# Designing a minibinder against the Clostridium toxin RelE

The target is RelE, the toxin of a toxin–antitoxin "addiction module" from an unclassified Clostridium.

Target sequence: MKRYIVEISKTAEQDLEDIILYLRHSLAGEIIADKYKILFKQKLKELENIAGSMPILSEELTGHKDIRKINVRNYIVFYIIDKINSKALVLRIGHAFMDWEKYLRDE

The binder is a 74-residue minibinder with this starting sequence: SNEPGSLWEVYLKGMEHLRRRAEELGLTPLEILEVVEAMNDRLMAAMSNGRYYVPVDAVYRFIDEFIERLRRAA

Predicted complex (target, then binder):
Amino acid sequence: MKRYIVEISKTAEQDLEDIILYLRHSLAGEIIADKYKILFKQKLKELENIAGSMPILSEELTGHKDIRKINVRNYIVFYIIDKINSKALVLRIGHAFMDWEKYLRDE
Amino acid sequence: SNEPGSLWEVYLKGMEHLRRRAEELGLTPLEILEVVEAMNDRLMAAMSNGRYYVPVDAVYRFIDEFIERLRRAA
Repeated sequence: MKRYIVEISKTAEQDLEDIILYLRHSLAGEIIADKYKILFKQKLKELENIAGSMPILSEELTGHKDIRKINVRNYIVFYIIDKINSKALVLRIGHAFMDWEKYLRDE
Repeated sequence: SNEPGSLWEVYLKGMEHLRRRAEELGLTPLEILEVVEAMNDRLMAAMSNGRYYVPVDAVYRFIDEFIERLRRAA
């Protein structure tokens, strides 16, 4: 199985920071924020090994030719593969319950 | 209310319902975490089955029933 170097775009870094900040200020506070920091770290590490195995999402629905996704609980990590550099580039991180198709197309 | 809502709207209303129940019942942070995660799992299951609109009242009942089970098991 091909391994990829996972890189996180500046936009996706901000998305993740916003999610963690939101969770920290939510009902479960620091407990849920700390849990999700660990979950995201673990899943992004796992992505190095599984990035090539996830299906490409519909271009017609997403507006992106090669975008793929993985879930972290109720959040979605959207990424593309750069085969030339063996890189998985994380583009956005968003809540699974939002209209991600519209969200991605507005990029 | 029996009106269906989008998953995002239902999630937000469920969180507000849980906030009120947590204040009324004095839920601990750990109990709140368990209820939040259970609600999220319930909504993720609905989405996986192709149900993108869920009755808000069903989510309120789920939250209330889960709290009851949690407190009875304690």

The site on RelE combines helix residues Y22, I31, I32, K35 and Y36, strand residues N71 and H95, and loop residues L27, A28, R73, N74, A96, F97 and M98. The binder meets it with helices 1 and 2. All structures and changes in binding described here are computed, and none has been checked by experiment.

Each design adds mutations to the best design so far, initially the starting sequence, and is compared with it. Mutations always refer to the binder.

## Helix 2 against the target's aliphatic patch

The first design combines I32V and L33F in helix 2. The binder's I32 packs on target L27 and A28, while its L33 lies against target I31 and I32. The variant is predicted to be strongly affinity-lowering.

V32 keeps the same partners, and F33 keeps those of leucine while also reaching target K35, so the contacts alone don't explain the drop. Valine may fill its space less well, or the rigid phenyl ring may crowd the patch, but the pair can't be separated here.

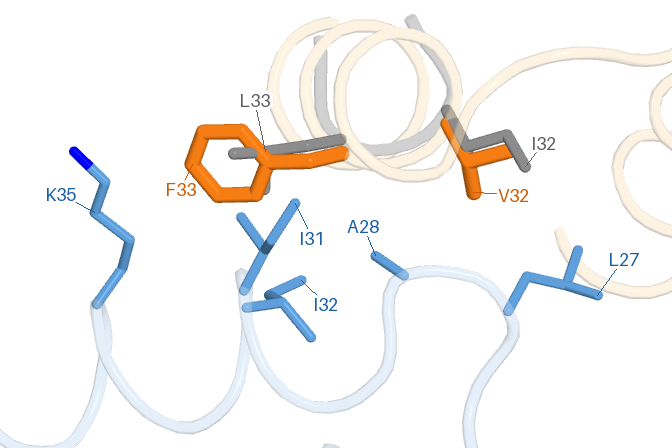
I32V and L33F beside target L27, A28, I31, I32 and K35, with old side chains in gray, new ones in orange and target residues in blue. Throughout, dashed lines are the polar contacts of just the one model drawn; the text goes by what most predictions agree on, which may be fewer bonds.

## Helix 1 around target F97 and Y22

W8E replaces a tryptophan in helix 1 that packs on target H95, F97 and M98. The mutation is predicted to weaken binding.

E8 still touches F97 and M98 but no longer H95, and the binder's Y11 loses its hydrogen bond to target Y22. A broad indole probably covers this largely nonpolar surface better than a carboxylate, which is costly to remove from water.

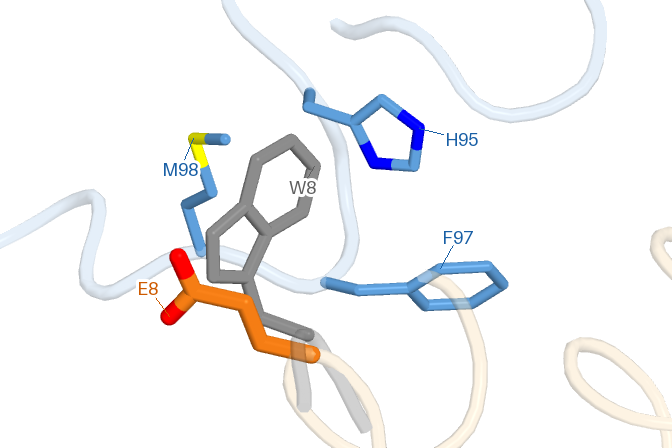
W8E with target H95, F97 and M98.

Y11R changes the tyrosine one turn along, which hydrogen-bonds to target Y22 and packs on F97. With Y11R applied, predicted binding is sharply reduced.

The model finds no reliable placement for this binder, so there are no new contacts to interpret. Tyrosine offers a flat ring and a hydroxyl held at a fixed distance, a combination that flexible, charged arginine may be unable to mimic.

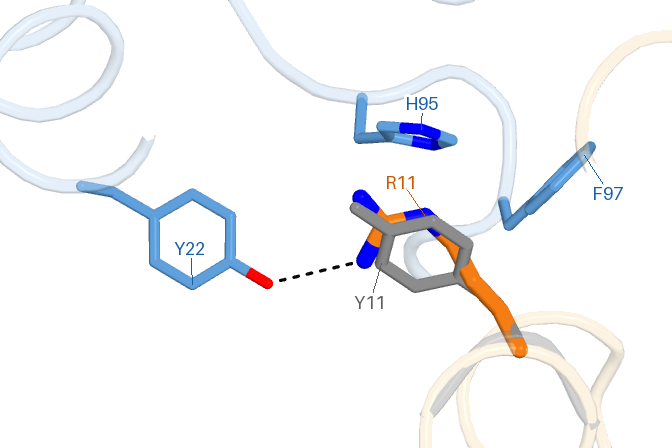
Y11R with target Y22, H95 and F97.

## The middle of helix 2, facing target K35 and R73

The next design pairs E37P with D41Q. E37 forms salt bridges with target K35 and R73, and both hydrogen-bonds to and packs on target Y36. D41 also pairs with R73. Engineered into the best design so far, these mutations are expected to loosen binding greatly.

The bound arrangement is too uncertain to read. The design removes negative charge opposite a basic patch, and a mid-helix proline also disrupts backbone hydrogen bonding. Either could account for the result.

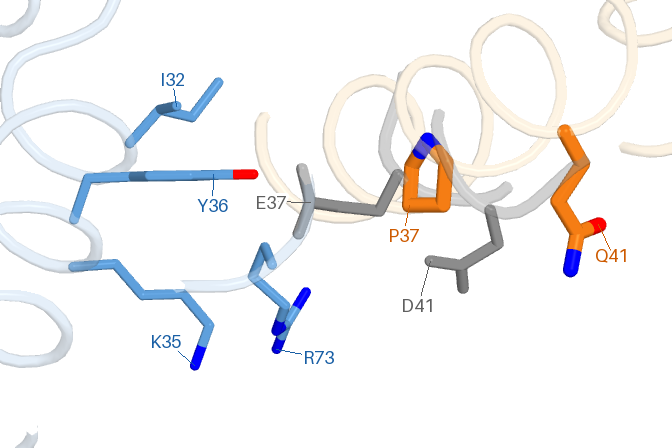
E37P and D41Q with target I32, K35, Y36 and R73.

L7Y and E37Y come together, replacing a helix 1 leucine that rests on target F97 and the glutamate that engages target K35, Y36 and R73. The predicted effect on affinity is detrimental.

Y7 still packs on F97. Y37 packs on Y36 and R73, but the salt bridges and the hydrogen bond to Y36 are gone. Elsewhere, binder L30, V36 and M47 gain packing on target I31, I32 and F97, respectively. That extra packing apparently can't replace the charge pairing, although L7Y may contribute to the loss.

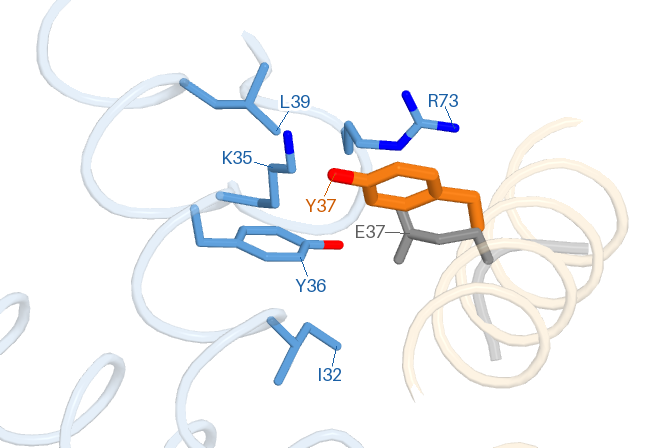
E37Y with target I32, K35, Y36, L39 and R73.

V36S alters a helix 2 valine that only grazes target I32. Against the best design so far, its computed binding is much weaker.

S36 grazes I32 too, while binder Y11 loses its hydrogen bond to target Y22. So slight a direct contact hardly explains so large an effect. The valine may help hold the binder's helices in position, a job that small, polar serine would do poorly.

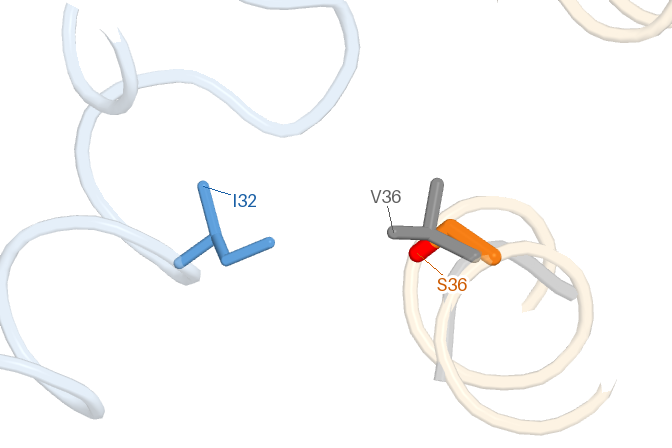
V36S with target I32.

D41H replaces the aspartate that forms a salt bridge with target R73. This variant is predicted to be affinity-lowering.

H41 has no lasting contact with the target. Histidine is mostly neutral at physiological pH, so the likely cause is the loss of a negative partner for the arginine.

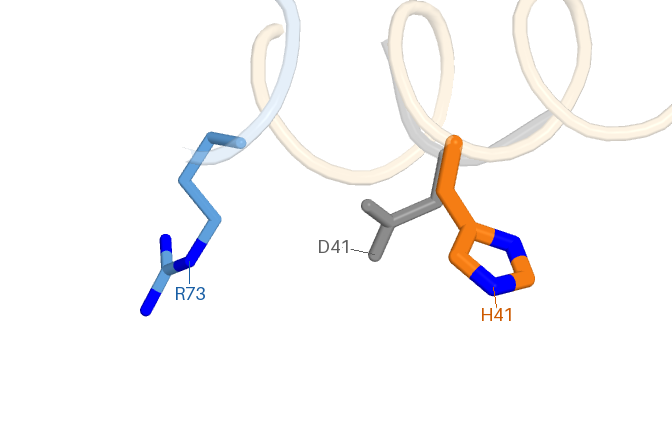
D41H with target R73.

## The far end of helix 2, beside target A96

M47L changes a methionine late in helix 2 that packs on target A96. It is predicted to strengthen binding, and this becomes the best design so far.

L47 packs on the same alanine, so no new partner explains the gain. Leucine is less flexible than methionine and may give up less freedom on settling against this small nonpolar spot.

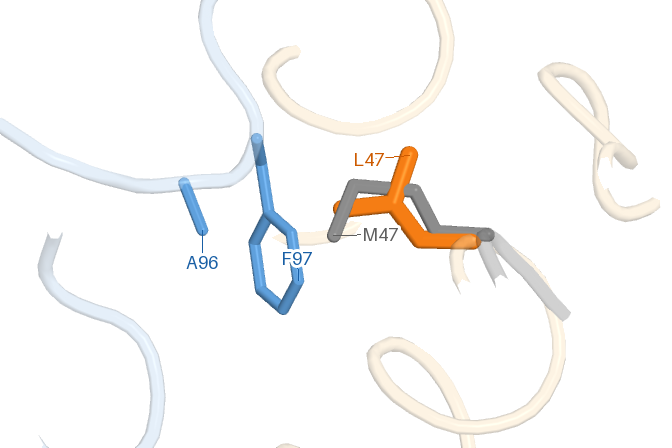
M47L with target A96 and F97.

L47I swaps that new leucine, sitting on target A96, for its isomer. With L47I applied, binding is expected to be roughly maintained, and leucine stays.

I47 packs on target F97 instead of A96, and binder W8 gains a backbone-to-backbone hydrogen bond with F97. The position seems to accept either branched hydrophobic shape.

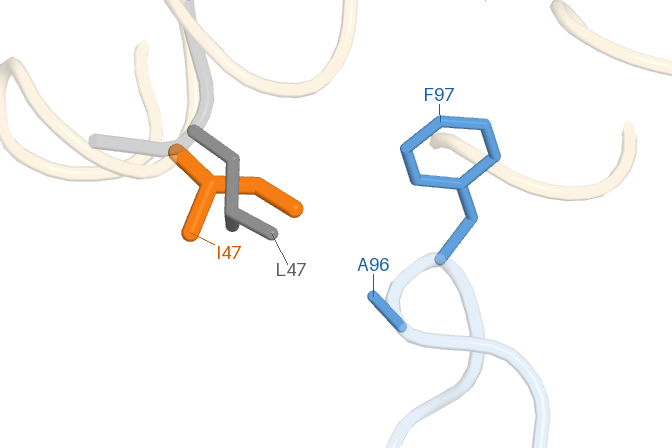
L47I with target A96 and F97.

Y11M and L47A change both helices at once. Y11 hydrogen-bonds to target Y22 and packs on F97, and L47 rests on target A96. Introduced into the best design so far, the pair loosens modelled binding by a wide margin.

M11 packs on H95 and F97 but has no hydrogen bond to Y22. A47 only brushes F97, and binder W8 loses its packing on target M98. Removing both the tyrosine and most of the side chain at 47 plausibly leaves this loop poorly held, though each mutation's share is unknown.

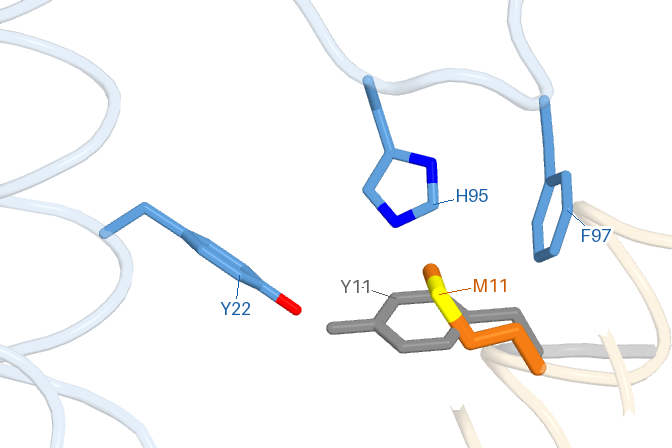
Y11M with target Y22, H95 and F97.

Another design combines M15I, at a helix 1 methionine that packs on target L27, with L47Q, at the leucine against target A96. The expected effect on affinity is strongly detrimental.

I15 still packs on L27, and Q47 hydrogen-bonds to the backbone of A96. Binder Y11 gains packing on target H95 but loses its bond to Y22. A polar amide may be a poor trade for leucine's nonpolar contact, or β-branched isoleucine may shift helix 1. This design can't tell those apart.

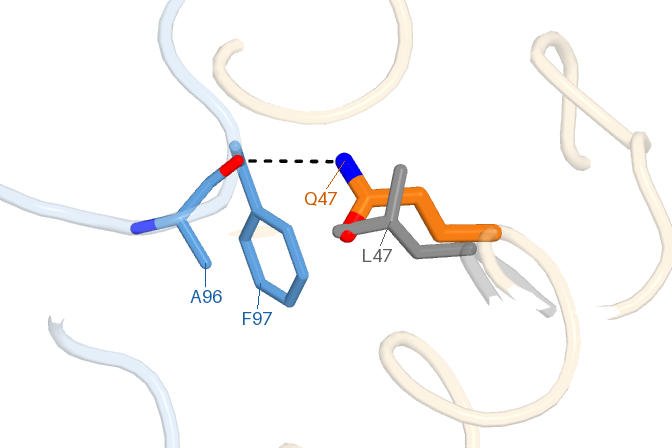
L47Q with target A96 and F97.

## The start of helix 2, by the target's L27 loop

P29K and I32L sit at the beginning of helix 2. The binder's P29 makes only glancing contact with target I31, and its I32 packs on target L27 and A28. Compared with the best design so far, predicted binding is stronger, so both mutations are carried forward alongside L47.

K29 hydrogen-bonds to the backbone of L27 and packs on A28, while L32 keeps isoleucine's partners. Lysine has a reach and a hydrogen-bond donor that proline lacks, and leucine generally suits a helix better than isoleucine. Either or both could be helping.

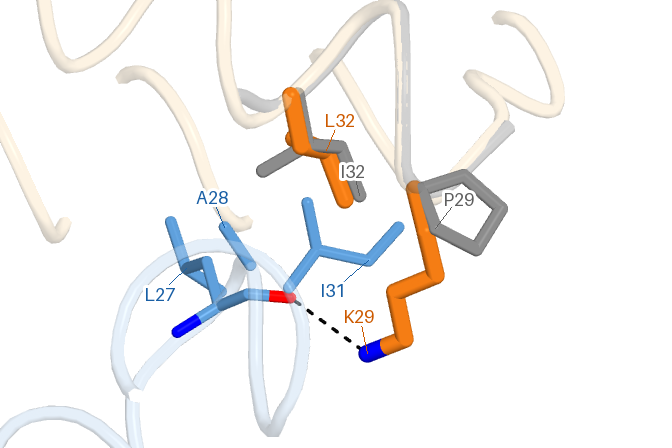
P29K and I32L with target L27, A28 and I31.

L30E changes the neighboring leucine, which packs on target I31 in the best design so far. The variant is predicted to be about affinity-preserving, and L30 is retained.

E30 still packs on I31, though a backbone hydrogen bond between binder E37 and target R73 disappears. Glutamate's methylene groups may supply the contact while its charge stays in water.

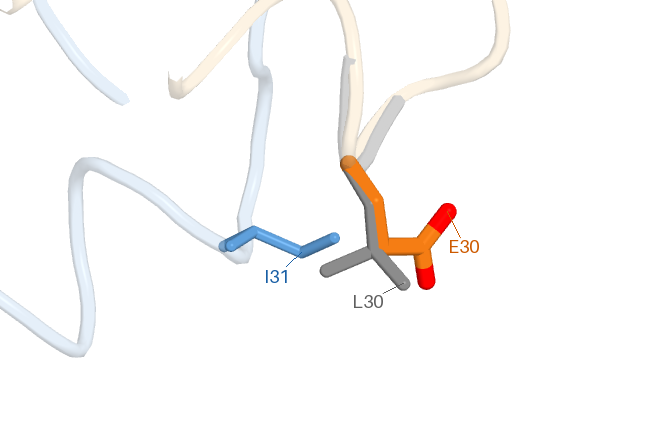
L30E with target I31.

## Polar side chains on both helices

Y11R is now tried on the binder carrying K29, L32 and L47, where the tyrosine still hydrogen-bonds to target Y22 and packs on F97. The mutation is predicted to weaken binding severely.

This time the model does place the binder. R11 hydrogen-bonds to Y22 and H95 and packs on H95 and F97. Binder L47 gains packing on F97, while E37 loses its backbone hydrogen bond with target R73. These contacts don't account for such a drop. Together with the earlier arginine and methionine designs, the result suggests that the aromatic ring itself matters, beyond any bond to Y22.

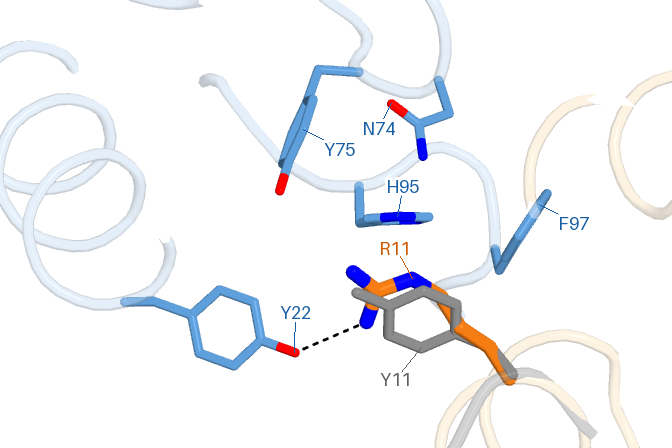
Y11R with target Y22, N74, Y75, H95 and F97.

S48D changes a helix 2 serine that has no consistent contact with the target. With S48D applied, computed binding is essentially maintained, and the serine stays.

D48 doesn't engage the target either. A negative charge presumably offers little without a positive partner in reach.

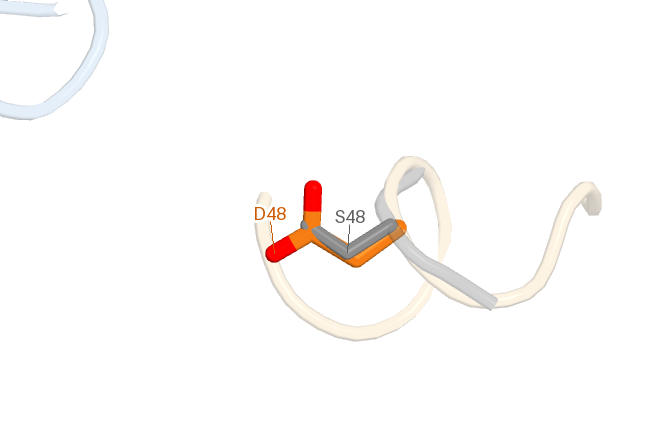
S48D, with no target residue close enough to be drawn.

E37G removes the side chain that pairs with target K35 and R73 and both hydrogen-bonds to and packs on Y36. E37 also has a backbone hydrogen bond with R73 here. Built into the best design so far, the mutation is expected to loosen binding drastically.

No dependable bound structure emerges. Glycine gives up all those side-chain interactions and tends to destabilize helices. That fits the earlier designs: tyrosine also loses the charge but keeps some packing and has a milder predicted cost, whereas the proline design loses its defined placement too.

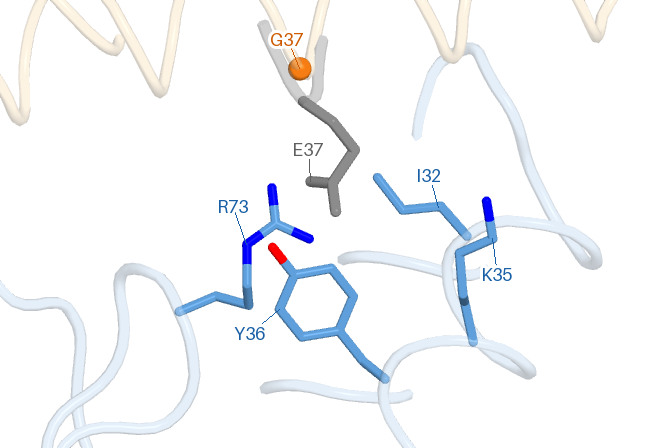
E37G with target I32, K35, Y36 and R73.

## What RelE wants from a binder

The best design overall carries P29K, I32L and M47L, and is predicted to bind better than the starting design, with a confidently modelled interface.

Final sequence: SNEPGSLWEVYLKGMEHLRRRAEELGLTKLELLEVVEAMNDRLMAALSNGRYYVPVDAVYRFIDEFIERLRRAA

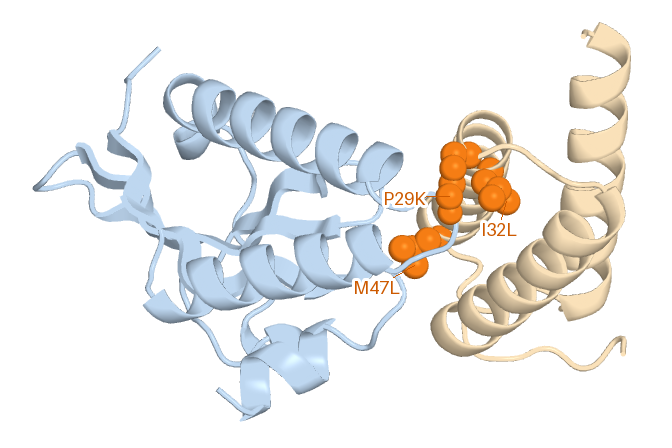
The whole final complex, with the target in pale blue, the binder in pale orange and side chains that differ from the start as orange spheres.

Around target Y22, H95, F97 and M98, the predictions favor aromatic side chains on helix 1: tryptophan at 8 and tyrosine at 11. Opposite target K35 and R73, they favor acids, with E37 and D41 supplying the salt bridges. Beside target A96 and F97, position 47 does best with leucine or isoleucine. At the target's L27 loop, K29 and L32 are favored as a pair.

Binder L7, M15, L18, R19, L33, N40, L43 and M44 provide further packing, though none is tested alone. V36 is worth keeping despite its slight contact, while positions 30 and 48 tolerate an acidic residue.

The predictions argue against charged replacements for the aromatics at 8 and 11, losing the acids at 37 and 41, serine at 36, and glycine or proline in the middle of helix 2. Alanine or glutamine at 47, and the V32 and F33 combination, also look risky, on evidence from paired mutations only.